Target, the sulfurtransferase complex subunit TusB from Halobacteria: MLYLIDEPMADIGLRTAAGDPEAVVVLLQDGVYLTPEIDADLYAVEKDVAVRGVDLPTEIESVSYDAVVELIVENEVKNFA

Starting binder, a nanobody: QVQLQESGGGLVQAGGSLRLSCAASGSDSDFLFAGWYRQAPGKQRELVAVIFHDKTKYADSVKGRFTISRDNAKNTVYLQMDSLRPEDTAVYYCNAILEYSYSPQYWGQGTQVTVSS

Predicted starting complex, target first:
């Protein structure tokens, strides 16, 4: 399942994703400041990362808005953003 | 409860234009993601156009003819359909994700578009 996560709802969003063995997480906006410690495929929106000057950990892959759109159309989505 | 209501479908001659509208009710939240899908009889539902932030994606078959847009003040997403062809005949469905909601994607009931030659 795809989890869209921004900072305001991140606590509940990441706990929900941690219960899903097939979780794909996309961090948006201020959510890109987070360093989640869950077993999931972790992505952060490249535009949001660049604007904020964030250094992503190796475990978090940068993705374009185009890639996020592809993820949304291909998956079931839970929104926390 | 959130509902999506499509409008603007109908019968039009090839080469004509239609504008579809999808209004969200039951929430004050803006659209995070919105899109249009279509399904012709006996075919699988296919993506037509989607919008996420300032980014749009179109099916190759509609590029240059269809334009998706949104007006968050009216909680409405539009599909401007120009240079219509008989193969555009389908039921068009609105799909959306609203900001700050645990909700899954919402789907409208669909609106029929019929393009005659």
């Amino acid at each position: 399942m795809l989890y869209l996560i921004d900072e305001p709802m991140a606590d509940i969003g990441l706990r929900t994703a941690a219960g899903d063995p097939e979780a794909v997480v996309v961090l948006l906006q201020d959510g890109v400041y987070l360093t989640p410690e869950i077993d999931a495929d972790l992505y952060a929106v490249e535009k949001d990362v660049a604007v904020r000057g964030v250094d992503l950990p190796t475990e978090i892959e940068s993705v374009s808005y185009d890639a996020v759109v592809e993820l949304i159309v291909e998956n079931e989505v839970k929104n926390f953003a | 409860q959130v509902q999506l209501q499509e409008s603007g479908g109908g019968l039009v001659q090839a080469g004509g234009s239609l504008r579809l509208s999808c209004a969200a009710s039951g929430s004050d939240s803006d659209f995070l993601f919105a899109g249009w899908y279509r399904q012709a009889p006996g075919k699988q539902r296919e993506l037509v156009a989607v919008i996420f932030h300032d980014k749009t994606k179109y099916a190759d078959s509609v590029k240059g003819r269809f334009t998706i847009s949104r007006d968050n003040a009216k909680n409405t997403v539009y599909l401007q359909m120009d240079s219509l062809r008989p193969e555009d005949t389908a039921v068009y469905y609105c799909n959306a994700i609203l900001e700050y909601s645990y909700s899954p994607q919402y789907w409208g009931q669909g609106t029929q578009v019929t393009v005659s030659s």

The site has two main parts. The binder's CDR2 loop rests on a target helix bearing Tyr65, Val68, Val69 and Ile72, while CDR3 follows the target's terminal strand and tail, Val77 to Ala81. Numbering is sequential along each chain. All structures, and every gain, loss or tie, are computed rather than measured.

Should we expect help or harm from phenylalanine 33 to proline, lysine 55 to tyrosine and tyrosine 100 to glycine? These binder residues touch target Ile72, Tyr65 and Ala81, respectively.

Prediction: Harm; binding worsens. Tyr55 adds contacts with target Asp66 and Val69, and Pro33 still meets Ile72. Gly100 keeps the backbone hydrogen bond to Ala81 but loses the packing. That loss, or proline's backbone constraint, may be responsible.

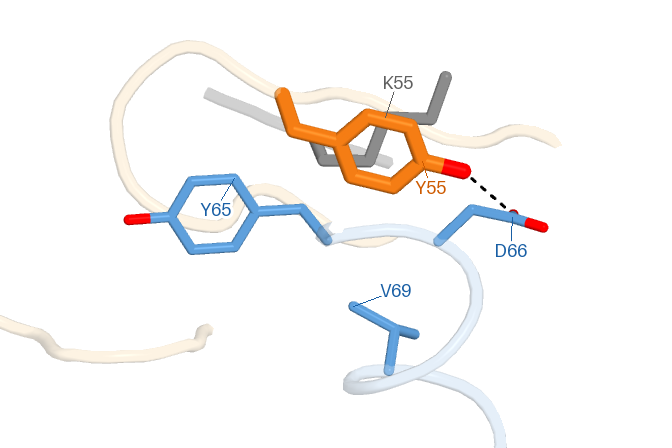
Lysine 55 (gray) to tyrosine (orange), with target Tyr65, Asp66 and Val69 (blue). Dashes in these pictures mark polar contacts in a single prediction; only those that persist from model to model count as bonds in the text.

Is complex formation favored or disfavored by histidine 53 to arginine? This CDR2 histidine lies against target Tyr65.

Prediction: Favored, and the replacement is kept. Arg53 retains that contact, hydrogen-bonds to Tyr65, touches target Gln29 and forms a salt bridge with Asp48. Its reach and positive charge probably suit this spot.

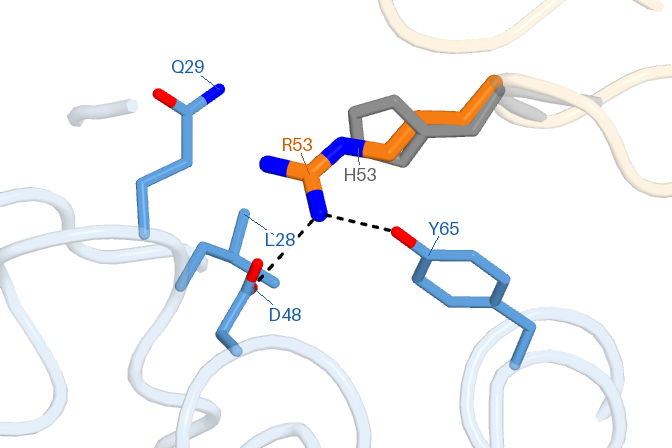
Histidine 53 to arginine, with target Gln29, Asp48 and Tyr65.

Does leucine 98 to valine give better affinity than the best design so far? The CDR3 leucine's backbone hydrogen-bonds to target Asn79.

Prediction: No, about equal affinity, so leucine stays. Valine makes the same bond, which presumably depends little on the side chain.

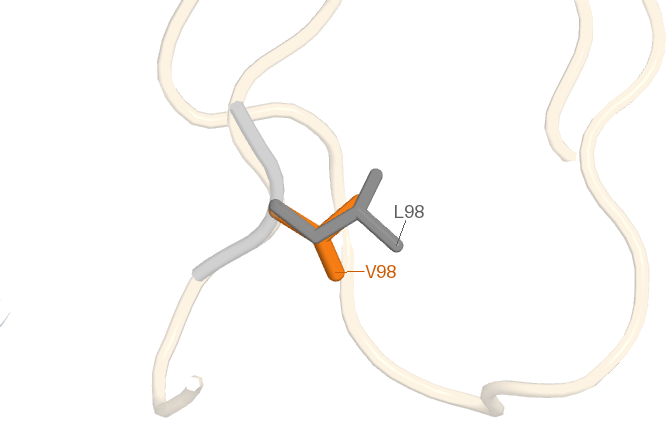
Leucine 98 to valine, with no target residue near enough to draw.

Would a mutant with aspartate 54 to glutamate and serine 101 to aspartate beat the best design so far? Asp54 has no steady partner, and Ser101 grazes target Asn79 and Phe80.

Prediction: Most likely, yes, and both carry forward. Glu54, one carbon longer, reaches target Lys47 for a salt bridge and leans on Tyr65. Asp101 gains a backbone hydrogen bond to Asn79, while binder Tyr102 leaves target Ile12. Either replacement could explain the gain.

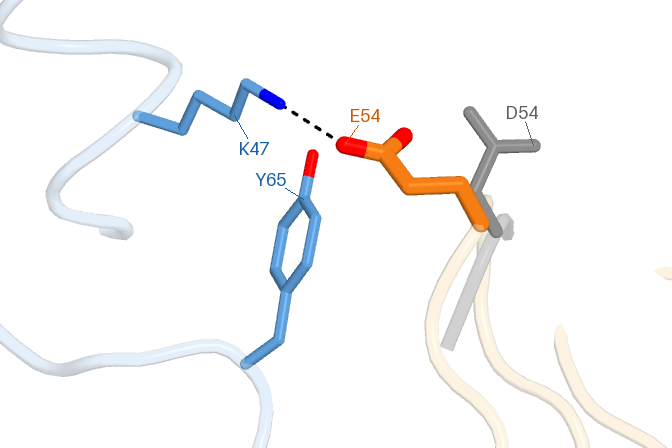
Aspartate 54 to glutamate, with target Lys47 and Tyr65.

Where does a mutant with lysine 55 to tyrosine and proline 104 to glycine stand? Lys55 now touches target Tyr65 and pairs with Asp66, while Pro104 only brushes Val77.

Prediction: Far ahead of the best design so far, and both are kept. Tyr55 covers target Tyr65, Asp66 and Val69 and hydrogen-bonds to Asp66. Binder Lys57 gains a salt bridge to Asp66, though Phe52 loses target Ile72. The ring plausibly fits the helix better, but Gly104, still hardly in contact, could contribute flexibility.

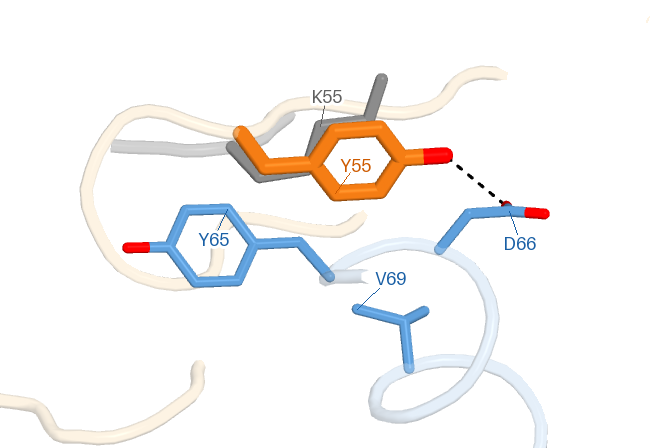
Lysine 55 to tyrosine, with target Tyr65, Asp66 and Val69.

Should we expect help or harm from phenylalanine 52 to leucine and tyrosine 102 to tryptophan? Phe52 sits among target Leu28, Tyr65, Val68 and Val69, and Tyr102 against Met9 and Phe80.

Prediction: Harm; binding weakens. Trp102 adds target Ile12, but Leu52 loses Leu28, and the salt bridges of binder Arg53 and Glu54 disappear. Removing the flat ring may unsettle CDR2, though the tryptophan could share the blame.

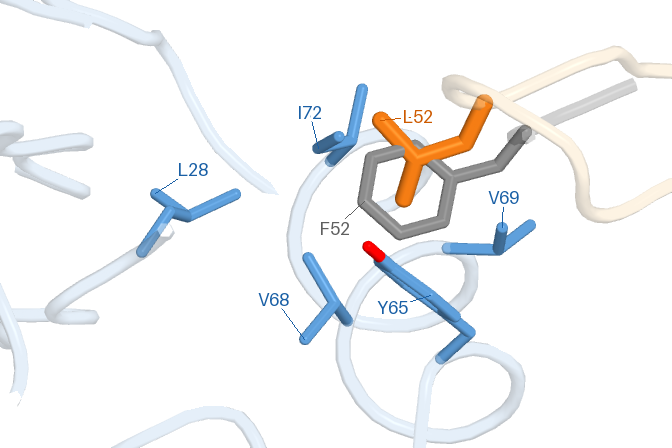
Phenylalanine 52 to leucine, with target Leu28, Tyr65, Val68 and Val69.

Is complex formation favored or disfavored by arginine 53 to asparagine? Arg53 holds target Asp48 and Tyr65.

Prediction: Strongly disfavored. Asn53 scarcely reaches Tyr65, and its binder neighbors Phe52 and Glu54 lose some packing. A short, neutral side chain apparently supplies neither the salt bridge nor enough surface against Tyr65.

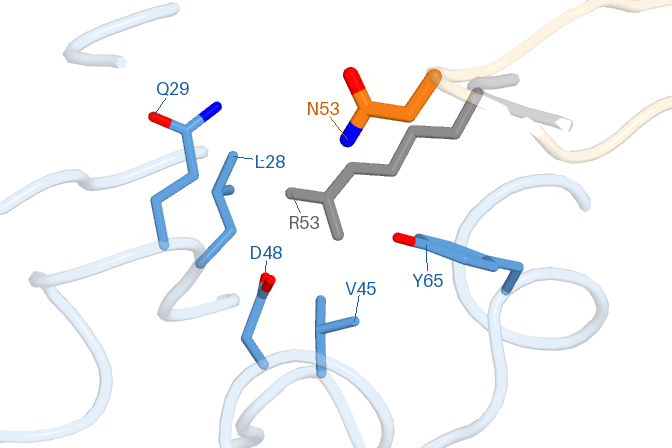
Arginine 53 to asparagine, with target Asp48 and Tyr65.

Does tyrosine 55 to arginine give better affinity? The tyrosine spans target Tyr65, Asp66 and Val69.

Prediction: No, far poorer affinity. Arg55 keeps only Tyr65, and binder Lys57 loses its bridge to Asp66. Despite the acid nearby, this position seems to need tyrosine's ring and hydroxyl more than a positive charge.

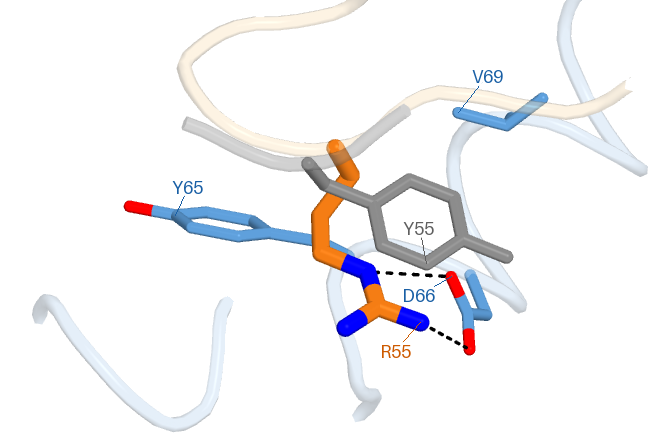
Tyrosine 55 to arginine, with target Tyr65, Asp66 and Val69.

If built, would a mutant with arginine 53 to histidine and aspartate 101 to isoleucine beat the best design so far? Arg53 engages target Asp48 and Tyr65, and Asp101 has a backbone bond to Asn79.

Prediction: Probably not; they would be even, and neither replacement is kept. His53 lacks arginine's polar bonds but still lies on Tyr65. Ile101 keeps the backbone bond, binder Ser103 gains one to Asn79, and Ile97 reaches target Ile72. Gains in CDR3 may offset losses in CDR2.

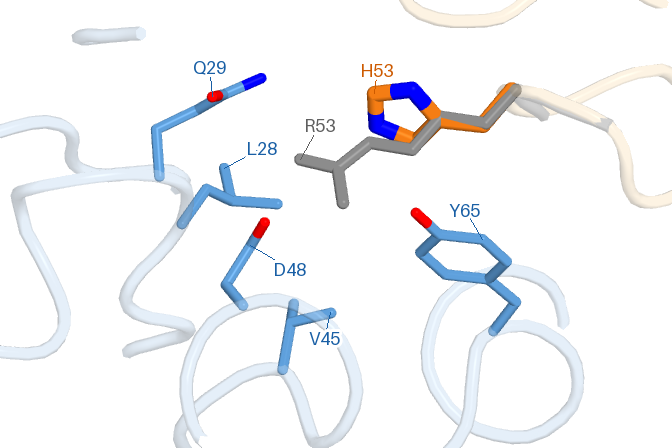
Arginine 53 to histidine, with target Asp48 and Tyr65.

Where does a mutant with glutamate 54 to aspartate and tyrosine 102 to phenylalanine stand? Glu54 meets target Lys47 and Tyr65, and Tyr102 meets Met9 and Phe80.

Prediction: Level with the best design so far, which stays. Phe102 keeps the same partners, suggesting the hydroxyl is dispensable. Asp54 nearly loses contact, so either the salt bridge matters little or phenylalanine compensates.

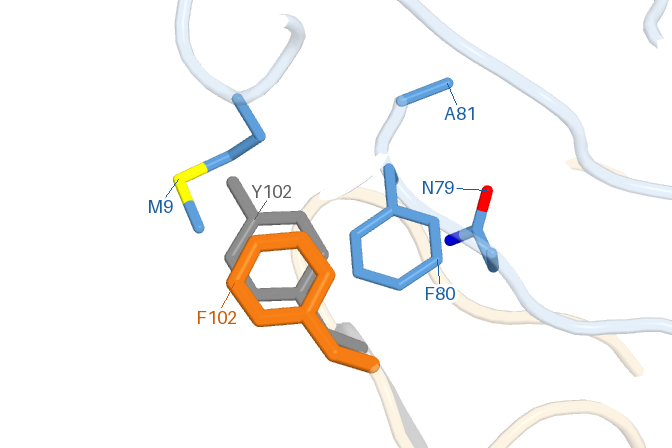
Tyrosine 102 to phenylalanine, with target Met9 and Phe80.

Should we expect help or harm from phenylalanine 52 to arginine and tyrosine 100 to histidine? Phe52 occupies the nonpolar patch around target Val68 and Val69, and Tyr100 rests on Ala81.

Prediction: Harm; binding declines. Arg52 hydrogen-bonds to target Gln29 and Tyr65 but leaves the valines, and binder Arg53 loses Asp48 and Tyr65. His100 retains only the backbone bond. The new polar bonds probably cannot repay these losses.

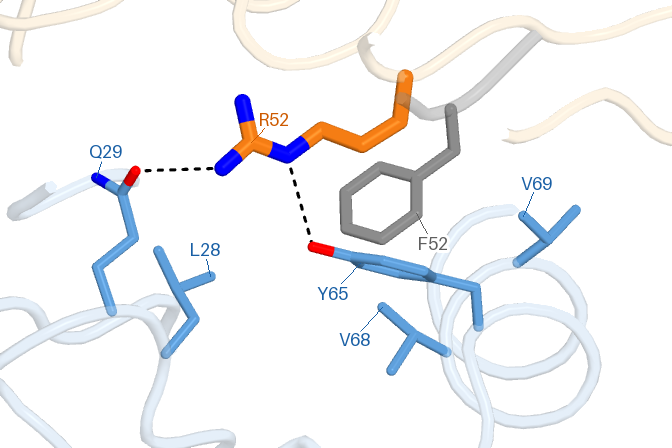
Phenylalanine 52 to arginine, with target Gln29, Tyr65, Val68 and Val69.

Is complex formation favored or disfavored by leucine 32 to glycine, lysine 57 to valine and glutamate 99 to serine? Lys57 bridges target Asp66 and Glu70, while the other two make glancing contacts around Ala81.

Prediction: Strongly disfavored. Val57 touches target Val69 but cannot pair with the acids, Gly32 has no steady contact, and Ser99 remains marginal. Binder Arg53 loses its salt bridge and Tyr55 its hydrogen bond. The missing lysine charge is a likely cause, though it is not tested alone.

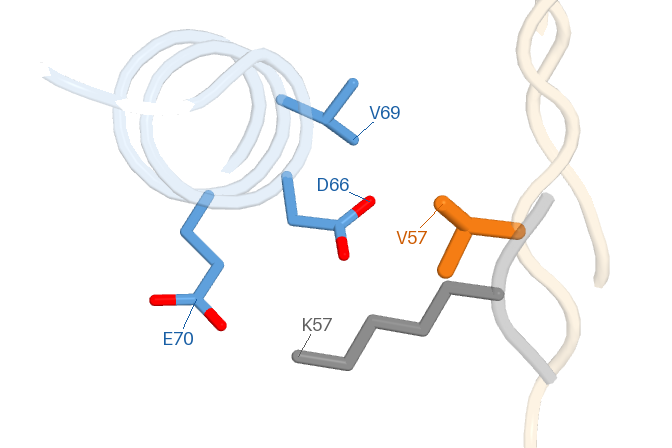
Lysine 57 to valine, with target Asp66, Val69 and Glu70.

Do tyrosine 55 to arginine, tyrosine 102 to lysine and glycine 104 to proline give better affinity? Tyr55 covers the target helix around Asp66, Tyr102 touches Met9 and Phe80, and Gly104 skims Val77.

Prediction: No, far poorer affinity. Lys102 and Pro104 keep their predecessors' partners, while Arg55 again retains only target Tyr65. Since that replacement is very costly alone, it could explain the result.

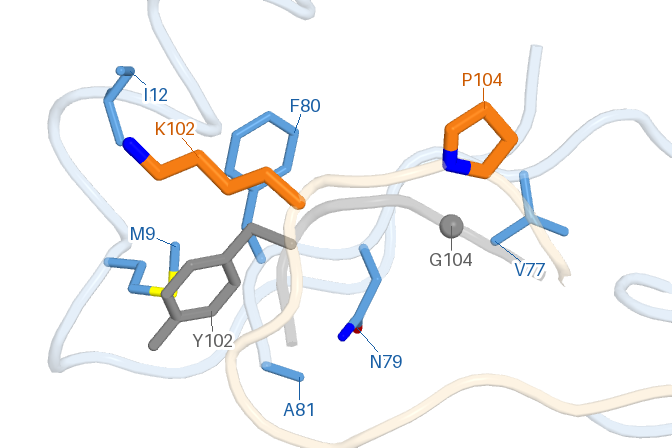
Tyrosine 102 to lysine and glycine 104 to proline, with target Met9, Val77 and Phe80.

Would a mutant with aspartate 28 to isoleucine, glutamate 99 to tryptophan and glutamine 105 to phenylalanine beat the best design so far? Binder Asp28, in CDR1, has no steady contact, Glu99 grazes target Ala81, and Gln105 touches Val77.

Prediction: Most likely, yes, and all three carry forward. Trp99 settles against target Leu28, Gln29 and Ala81, and Phe105 spans Ile72 and Val77. The rings probably help by burying nonpolar surface. The contacts suggest no role for binder Ile28.

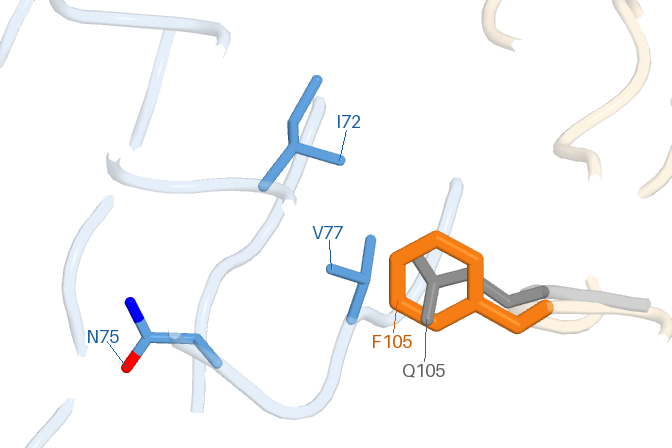
Glutamine 105 to phenylalanine, with target Ile72, Asn75 and Val77.

Where does a mutant with phenylalanine 52 to histidine stand? Phe52 now touches target Tyr65, Val68, Val69 and Ile72.

Prediction: Level with the best design so far, so phenylalanine stays. His52 keeps all but Ile72, although binder Lys57 loses its bridge to target Asp66. A flat ring may be the main requirement here.

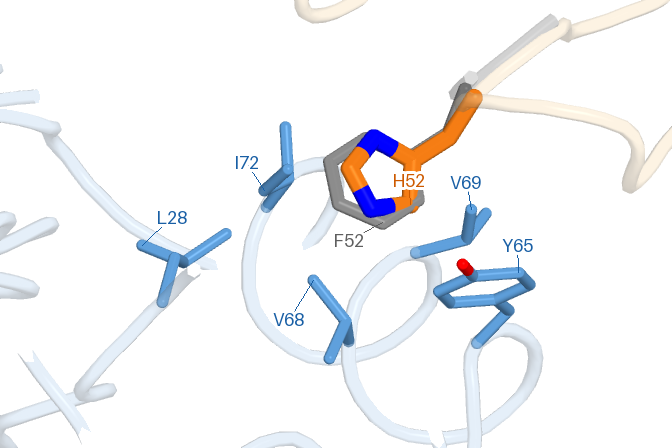
Phenylalanine 52 to histidine, with target Tyr65, Val68, Val69 and Ile72.

Should we expect help or harm from leucine 32 to phenylalanine and serine 103 to glycine? Leu32 lightly touches target Leu4, Asn79 and Ala81, and Ser103 pairs backbones with Asn79.

Prediction: Harm; binding worsens. Phe32 presses against target Leu4, Leu28 and Ala81, and Gly103 keeps the backbone bond. However, binder Phe52 loses target Ile72, and Glu54 its hydrogen bond to Tyr65. Crowding or a looser CDR3 is possible, but the contacts do not settle it.

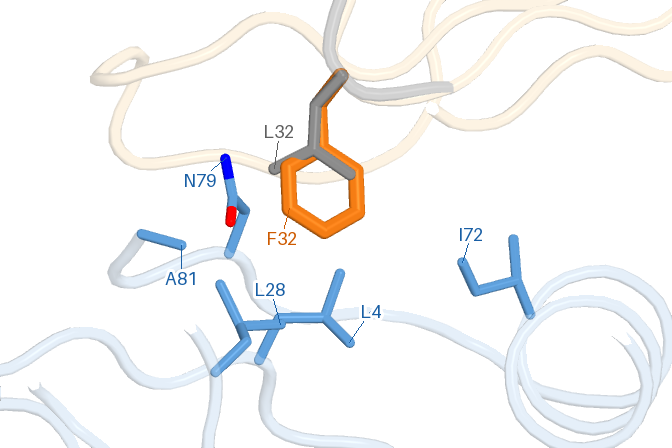
Leucine 32 to phenylalanine, with target Leu4, Leu28 and Ala81.

The best design overall, predicted to bind far better than the start: QVQLQESGGGLVQAGGSLRLSCAASGSISDFLFAGWYRQAPGKQRELVAVIFREYTKYADSVKGRFTISRDNAKNTVYLQMDSLRPEDTAVYYCNAILWYDYSGFYWGQGTQVTVSS

It carries the replacements Ile28, Arg53, Glu54, Tyr55, Trp99, Asp101, Gly104 and Phe105, and its interface is modelled with confidence.

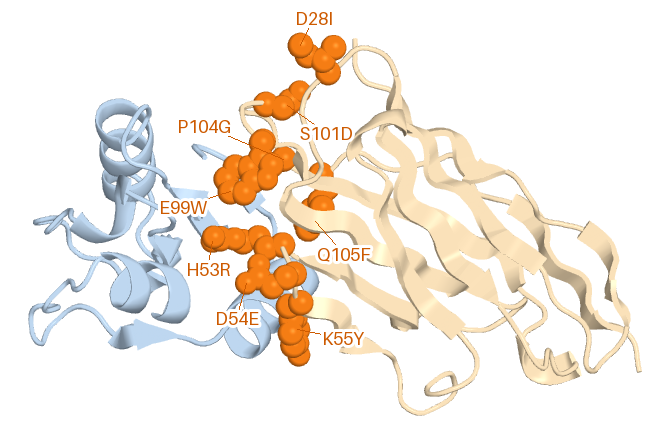
The final complex, with the target pale blue, the binder pale orange and the changed side chains as orange spheres.

The predictions favor a CDR2 that combines rings with matching charges. Binder position 52 suits phenylalanine or histidine against the target's valines, and 55 suits tyrosine. Position 53 needs enough surface to lie on target Tyr65, with arginine also reaching Asp48. Binder Lys57 complements target Asp66 and Glu70, while the case for Glu54 is weaker.

In CDR3, they favor backbone hydrogen bonds from positions 98, 100, 101 and 103 to target Asn79 and Ala81, with aromatic side chains at 99, 102 and 105 covering the surface nearby. The clearest things to avoid are asparagine at 53 and arginine at 55. Mutants with combined replacements also caution against losing the ring at 52, the charge at 57 or the tyrosine at 100.